Designing a minibinder against a Cuniculiplasma HTH protein

The target is the HTH hxlR-type domain-containing protein from Cuniculiplasma.

Target sequence: MMMNTVNKNQEICPIVETIKVIGGKWELTIIRYLSDRPMRFNELLRNAHGISSRTLSRILKILMEKGLVKRELISLQPVVVLYSLTESGSEIRPVIDALRKWGEKYITSGENTIY

Starting binder sequence: SKELIEELEDLHGDMAMFGHVAKERYEELKKAEKDTSMSKKEKENRINVIKGARESYIELYKIVKKRYEEVKKLLQ

A model of the two together, with the target as the first chain:
Amino acid sequence: MMMNTVNKNQEICPIVETIKVIGGKWELTIIRYLSDRPMRFNELLRNAHGISSRTLSRILKILMEKGLVKRELISLQPVVVLYSLTESGSEIRPVIDALRKWGEKYITSGENTIY
Amino acid sequence: SKELIEELEDLHGDMAMFGHVAKERYEELKKAEKDTSMSKKEKENRINVIKGARESYIELYKIVKKRYEEVKKLLQ
């Protein structure tokens, strides 16, 4: 029957597709920083210790393409460019909070964790 | 001054960001030109979108670079 072969949405797992976007080493960390406040590129680079500027650039590009992050040129003199979460990007915050709580309980086991 | 040094570093980071993305968009253009899975119209539309995006990053790079050079002179 055609049901299994026609509707691609039935073959797509939302969790798997989400992992393809935010499941890398840095993506959730970047989203978490931006959930706190808008940031300049170099603020993100300094906060995400060990990330290269090339990797951060690629992540921001992908997150903007997916509509989760926006870039704003807020001043021309001096030039200031900020990155922030879009409204849809901000909706991931409860997921980040759930991950933090689960991780505190089962991964770090009461250690003082800062994210 | 410390404020000018911080500004210079921030501008350098912005230039790196825009430069990296402009380069990635160029590589995307090369791939799109070779893609045989798209119709001619679909390919032309995709190429135009990538070109526009790349041009906007190049423009931002130039704006940031201009201020970067001004700050360098102030730090002499």

All structures and changes in binding described here are computed predictions, not laboratory measurements.

The first replacement is E28D, in the binder's first helix, where Glu28 forms a salt bridge with the target's Lys61 and lies near its like-charged Glu65. When binding is modelled, the result is a large loss relative to the start. Asp28 holds no steady target contact, and the binder's Arg25 stops resting against Lys61. Aspartate keeps the charge but is one carbon shorter, so it probably reaches the lysine less easily. The starting sequence remains the working design, which changes only when a variant improves on it.

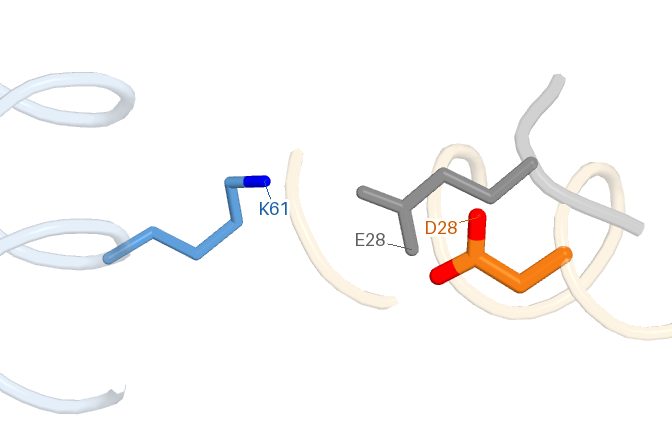
E28D beside the target's Lys61, with the old side chain in gray, the new one in orange and target residues in blue. The close-ups each come from a single predicted structure, whose polar contacts are dashed; a bond that most other predictions lack is treated as absent in the text.

M17N replaces a first-helix methionine that lies against the target's Phe41, Ser57, Leu60 and Tyr83. The predicted effect is that binding gets stronger. Asn17 still touches Phe41 and now hydrogen bonds to Ser57 and Tyr83, while the binder's own Leu60 gains contact with the target's Leu73. A small amide seems to suit this partly polar site because it pairs with hydroxyl groups that methionine only leans on. M17N joins the working design.

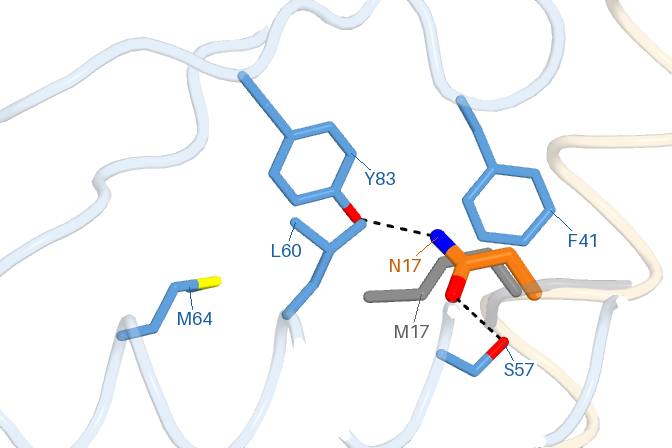
M17N among the target's Phe41, Ser57, Leu60, Met64 and Tyr83.

E28D is now tried with Asn17 in place, the binder's Glu28 still pairing with the target's Lys61 near Glu65. This variant's engagement with the target is predicted to fade. Asp28 keeps the salt bridge this time, but the binder's His20 loses its hydrogen bond and packing with the target's Ser53. The shorter acid may reach the lysine only at the cost of fit elsewhere, and Glu28 stays.

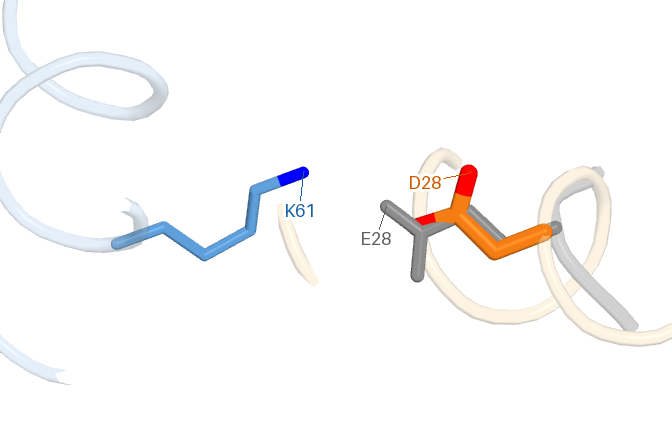
E28D in the Asn17 design, with the target's Lys61.

On the binder's second helix, Y57N replaces a tyrosine that both hydrogen bonds to the target's Arg71 and lies against it. Placed in the working design, it shifts predicted binding favorably. Asn57 keeps the hydrogen bond and gives up the packing. This suggests that Arg71 needs a polar partner here more than a bulky ring, although the contacts alone do not explain the gain. Y57N is carried forward.

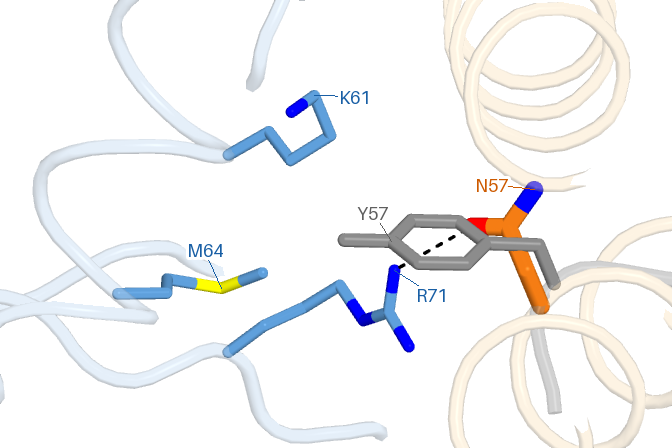
Y57N with the target's Lys61, Met64 and Arg71.

E24K reverses the charge of the binder's Glu24, a first-helix residue that touches the target's Arg58 and Lys61 and forms a salt bridge with the latter. With this replacement, the binder is expected to hold the target far more loosely. Lys24 loses those contacts and sits near the target's Arg54, and the binder's His20 loses its hydrogen bond to the target's Ser53. Repulsion from this positively charged surface is the likely cause, and the variant is dropped.

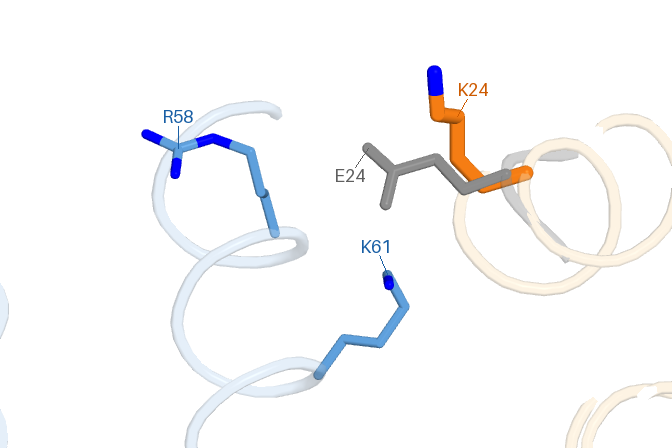
E24K with the target's Arg58 and Lys61.

H20Q changes the first-helix histidine that hydrogen bonds to the target's Ser53 and nestles against Ser53, Arg54 and Ser57. Modelled binding comes out about level with the working design. Gln20 only grazes Arg54, and the binder's Glu24 no longer packs against the target's Lys61. The histidine's particular contacts appear to be dispensable, but with nothing gained, His20 remains.

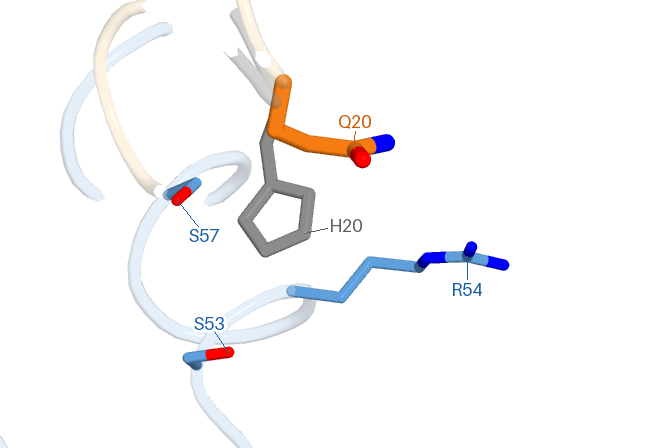
H20Q with the target's Ser53, Arg54 and Ser57.

D10N removes the charge from the binder's Asp10, which sits early in the first helix, touching the target's Arg40 and forming a salt bridge with its Arg46. The computed effect is that binding gets neither stronger nor weaker. Asn10 stays against Arg40 without the bridge, and the binder's Val21 loses contact with the target's Lys61. The Arg46 pairing may add little, as is common for salt bridges that compete with water. Asp10 is kept.

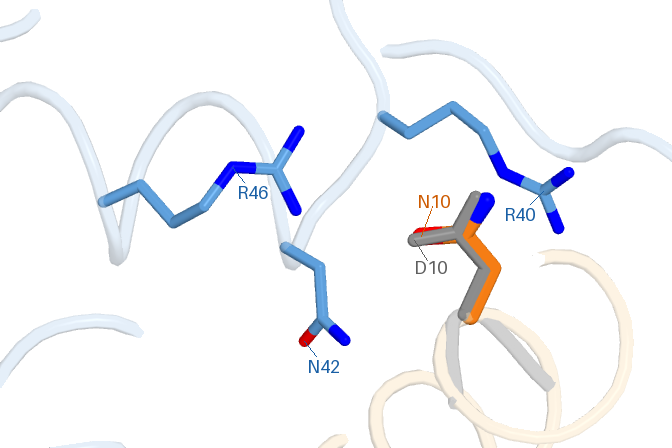
D10N with the target's Arg40, Asn42 and Arg46.

I63T puts a smaller, more polar residue in the second helix, where the binder's Ile63 rests on the target's Val79. The variant's predicted engagement with the target weakens. Thr63 still touches Val79, but the binder's Leu11 no longer does, and the binder's Lys23 comes near the target's like-charged Arg54. Threonine probably offers a poorer hydrophobic surface to this target loop and lets the binder shift. Ile63 stays.

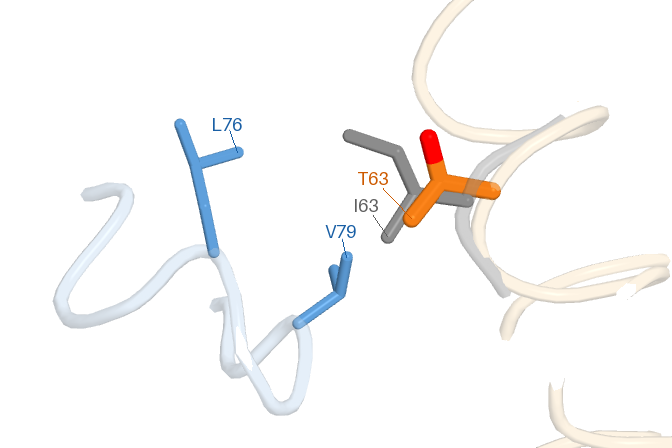
I63T with the target's Leu76 and Val79, the old binder laid onto the new pose.

G13N adds a side chain at the binder's Gly13, where the first helix just brushes the target's Phe41 and Asn42. In the working design, it shifts predicted binding very unfavorably. The variant has no reliable bound arrangement from which to read contacts. A plausible explanation is that the helix passes too close to the target to leave room for asparagine, so glycine is retained.

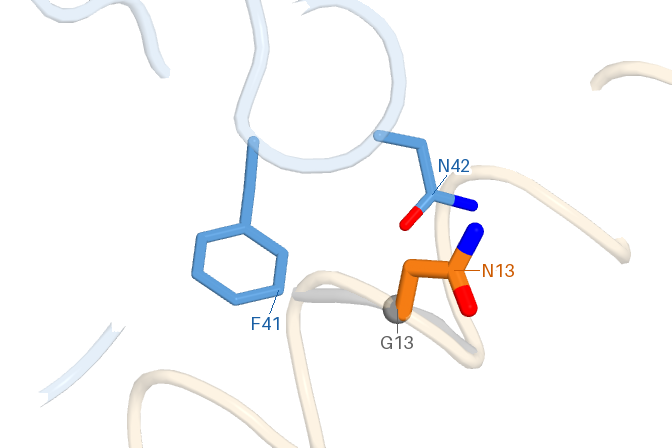
G13N laid onto the earlier design's pose, with the target's Phe41 and Asn42.

N17Q lengthens the binder's Asn17, which touches the target's Phe41 and hydrogen bonds to Ser57 and Tyr83. Once it carries glutamine, the binder is predicted to bind much more loosely. Gln17 lies against the same residues and hydrogen bonds to the target's Arg71, Tyr83 and Ser57, the Ser57 bond now involving backbone. The binder's Ile63 also meets the target's Leu73. These contacts do not explain the loss, though the longer amide may fit only with strain. Asn17 remains.

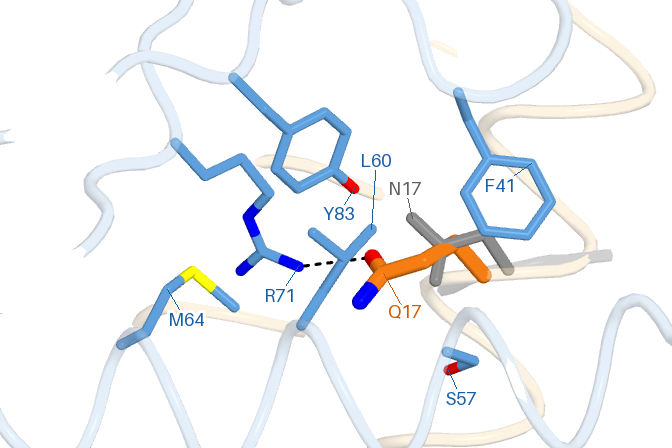
N17Q among the target's Phe41, Ser57, Leu60, Met64, Arg71 and Tyr83.

H20R places a long, positive side chain where the binder's His20 meets the target's Ser53, Arg54 and Ser57. When binding is computed, the result is a large loss against the working design. Arg20 hardly reaches Ser53, and the binder's Val21 and Glu24 both come away from the target's Lys61, breaking the salt bridge from Glu24. Since neutral glutamine is tolerated here, arginine's charge or bulk beside a basic surface is the likely problem. The variant is set aside.

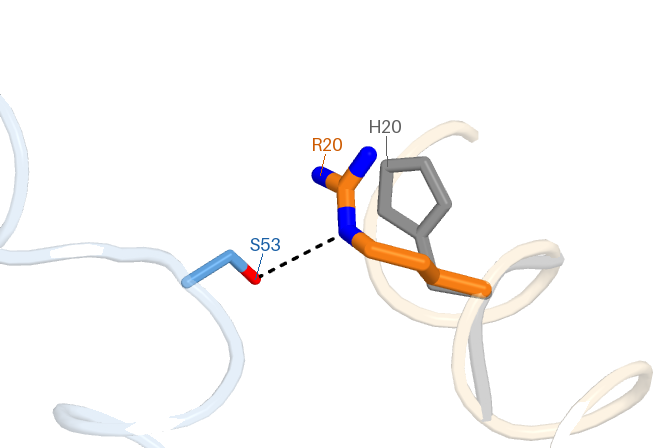
H20R with the target's Ser53, the old binder laid onto the new pose.

E7V alters the binder's Glu7, near the start of the first helix and only lightly in touch with the target's Pro78. The expected effect is that binding gets much weaker. Val7 makes no lasting target contact, a change too small to account for the result. Valine's poor fit to helices, or the loss of negative charge facing a basic target, may be responsible. Glu7 is kept.

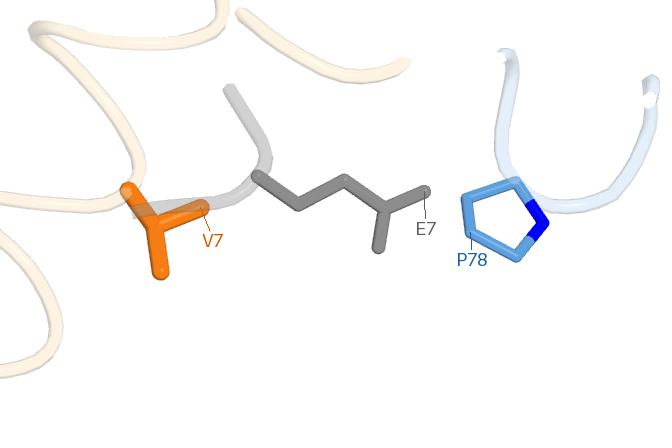
E7V with the target's Pro78.

E7G removes that same side chain altogether from its place beside the target's Pro78. This variant's modelled engagement fades sharply. Gly7 has no stable contact, and the interface rearranges. The binder's Asp10, Phe18 and Glu28 gain contacts with the target's Asn42, Val79 and Lys61, respectively, while the binder's Leu11 and Val21 lose packing and its Asn17 loses the hydrogen bond to the target's Ser57. Like valine, glycine is uncharged and favors helices less than glutamate, so either explanation could hold. Glu7 again stays.

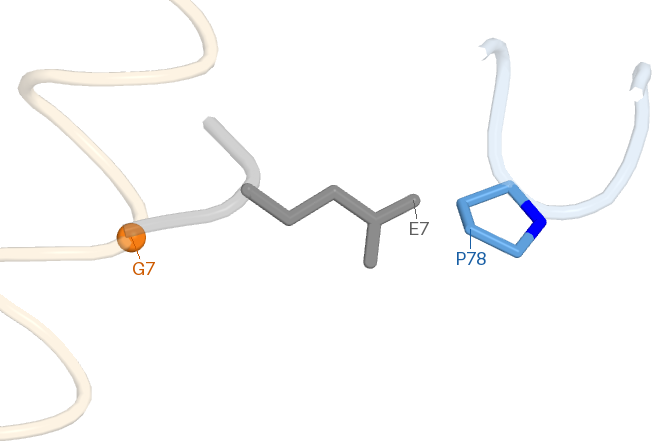
E7G with the target's Pro78.

D10E extends the binder's Asp10, the acid that touches the target's Arg40 and pairs with Arg46. Placed in the working design, it leaves predicted binding about where it was. Glu10 forms salt bridges with both arginines, while the binder's Val21 slips off the target's Lys61. Together with D10N, this suggests that adding or removing a salt bridge here matters little. The replacement is not taken up.

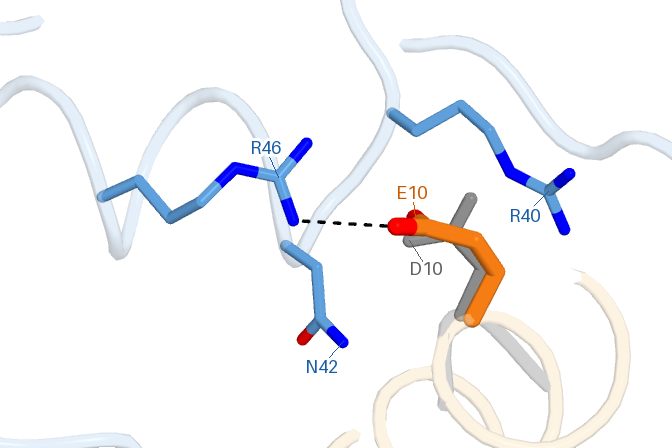
D10E with the target's Arg40, Asn42 and Arg46.

E24Y puts an aromatic ring in place of the binder's Glu24, which lies against the target's Arg58 and pairs with Lys61. With tyrosine there, the binder is expected to bind far more loosely. No dependable model of the complex emerges. Both tyrosine and lysine remove the negative charge, which suggests that this basic patch prefers an acid. Glu24 is retained.

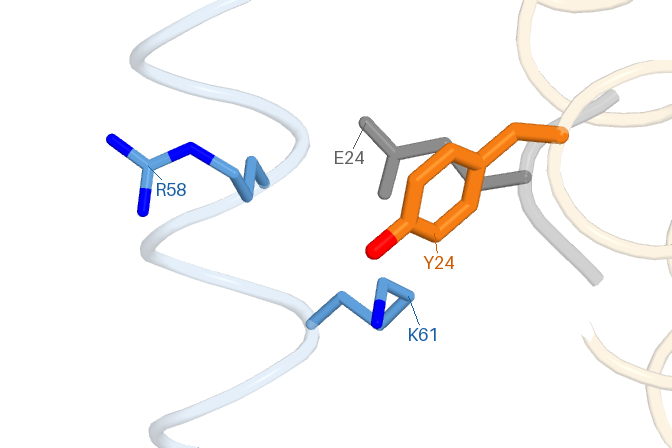
E24Y laid onto the earlier design's pose, with the target's Arg58 and Lys61.

E9D+L60V shortens a side chain on each helix. The binder's Glu9 makes a backbone hydrogen bond with the target's Asn42, and the binder's Leu60 rests against the target's Arg71 and Leu73. Modelling the pair gives a loss in binding relative to the working design. Asp9 keeps the backbone bond, but Val60 reaches only Arg71. The binder's Ile63 picks up Leu73, while its Phe18 and Val21 lose the target's Val81 and Lys61, respectively. Looser hydrophobic packing is a plausible cause, but the replacements cannot be judged separately, and neither is kept.

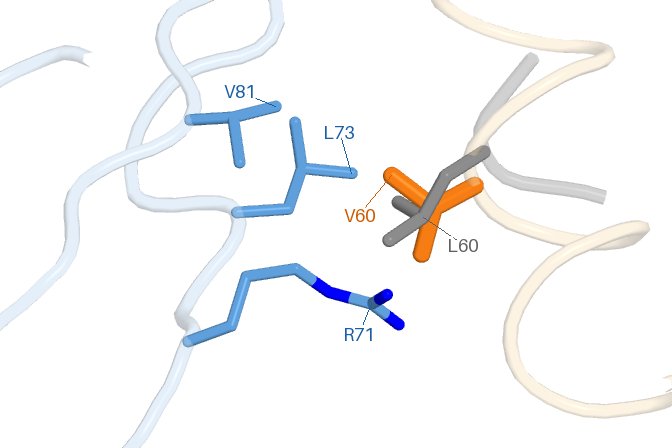
L60V with the target's Arg71, Leu73 and Val81.

R67D swaps the binder's Arg67, a second-helix residue lying against the target's Val79, for a short acid. The predicted effect is much weaker binding. The variant cannot be placed on the target with confidence, so any reason is tentative. Arginine's long carbon chain can cover a hydrophobic residue, whereas aspartate would bring a charge close to it with little such cover. Arg67 stays.

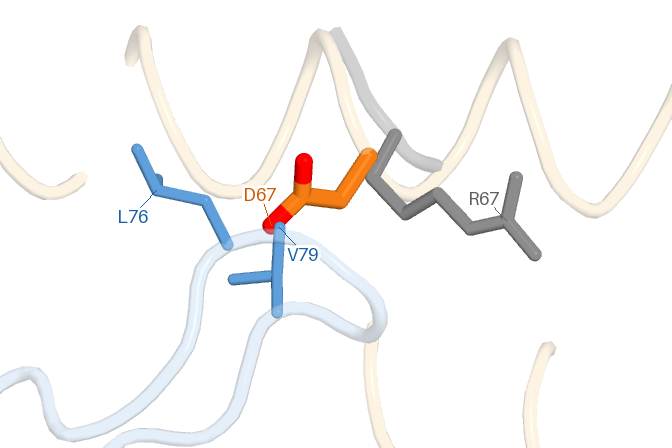
R67D laid onto the earlier design's pose, with the target's Leu76 and Val79.

L11Y+R25Y introduces two tyrosines on the first helix. The binder's Leu11 touches the target's Val79, while the binder's Arg25 forms a salt bridge with the target's Glu65 and lies against its like-charged Lys61. The variant's engagement with the target is predicted to intensify. Tyr11 keeps the Val79 contact and adds a hydrogen bond to that residue's backbone, and Tyr25 rests on Lys61 and hydrogen bonds to Glu65. The binder's Glu7 settles against the target's Pro78, although the binder's His20 loses its hydrogen bond to Ser53 and its Glu24 the salt bridge to Lys61. Each tyrosine combines packing with a polar bond, and Tyr25 may also relieve repulsion, but neither can be credited alone. Both enter the working design.

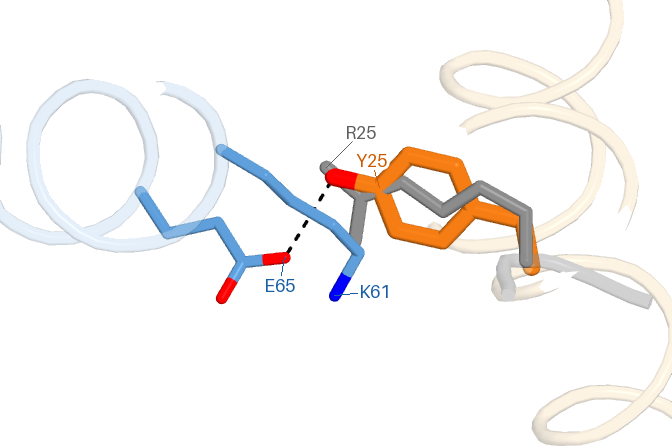
R25Y with the target's Lys61 and Glu65.

N17E+Y25L replaces the binder's Asn17, which meets the target's Phe41, Ser57 and Tyr83, and the binder's Tyr25, which meets the target's Lys61 and Glu65. Once both changes are made, the binder is predicted to hold the target far more loosely. There is no trustworthy bound structure to inspect. Glutamate may be too long for position 17, as glutamine seems to be, and leucine cannot hydrogen bond to Glu65, but their separate effects are unknown. Both are discarded.

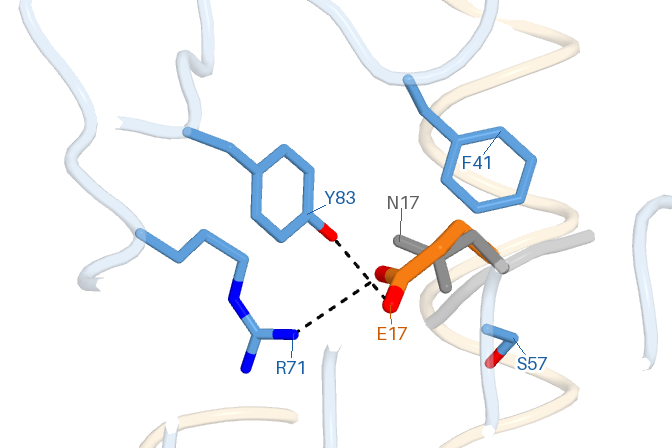
N17E with the target's Phe41, Ser57, Arg71 and Tyr83.

The best design overall is M17N+Y57N+L11Y+R25Y. It has a confidently modelled interface and is predicted to bind far better than the start.

Final binder sequence: SKELIEELEDYHGDMANFGHVAKEYYEELKKAEKDTSMSKKEKENRINVIKGARESNIELYKIVKKRYEEVKKLLQ

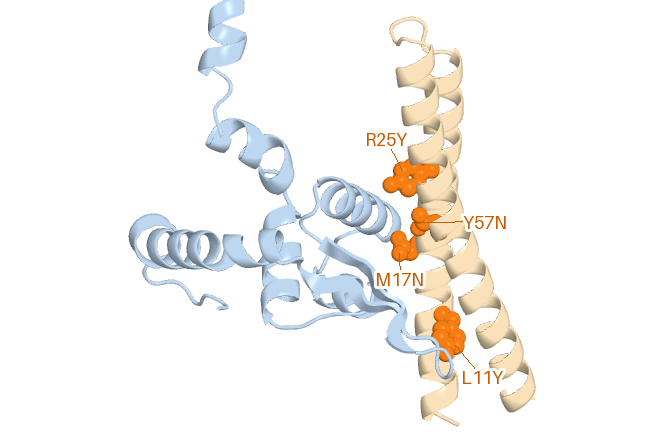
The whole final complex, with the target in pale blue, the binder in pale orange and the side chains of M17N+Y57N+L11Y+R25Y as orange spheres.

The predictions favor a binder whose first helix presents acids to this basic target: Asp14 toward the target's Arg40, Glu24 toward Arg58 and a full-length Glu28 toward Lys61. Glutamate is also preferred at binder position 7, while position 10 accepts aspartate, glutamate or asparagine. At the center, they favor glycine at position 13 and a short, neutral amide at 17 to meet the target's Ser57 and Tyr83. Tyrosines at binder positions 11 and 25, favored as a pair, supply packing and hydrogen bonds on either side. The binder's Phe18 and Val21 add hydrophobic contact, though neither is varied here.

On the binder's second helix, the predictions favor a small polar residue at 57, which joins Ser56 in hydrogen bonding to the target's Arg71. They also favor keeping substantial nonpolar surface at binder positions 60, 63 and 67 to cover the target's Leu73 and Val79, with the evidence for 60 coming only from a paired replacement. They argue against positive charge at binder positions 20 and 24, added bulk at 13, a longer polar side chain at 17, a shorter acid at 28, and short polar residues at 63 and 67.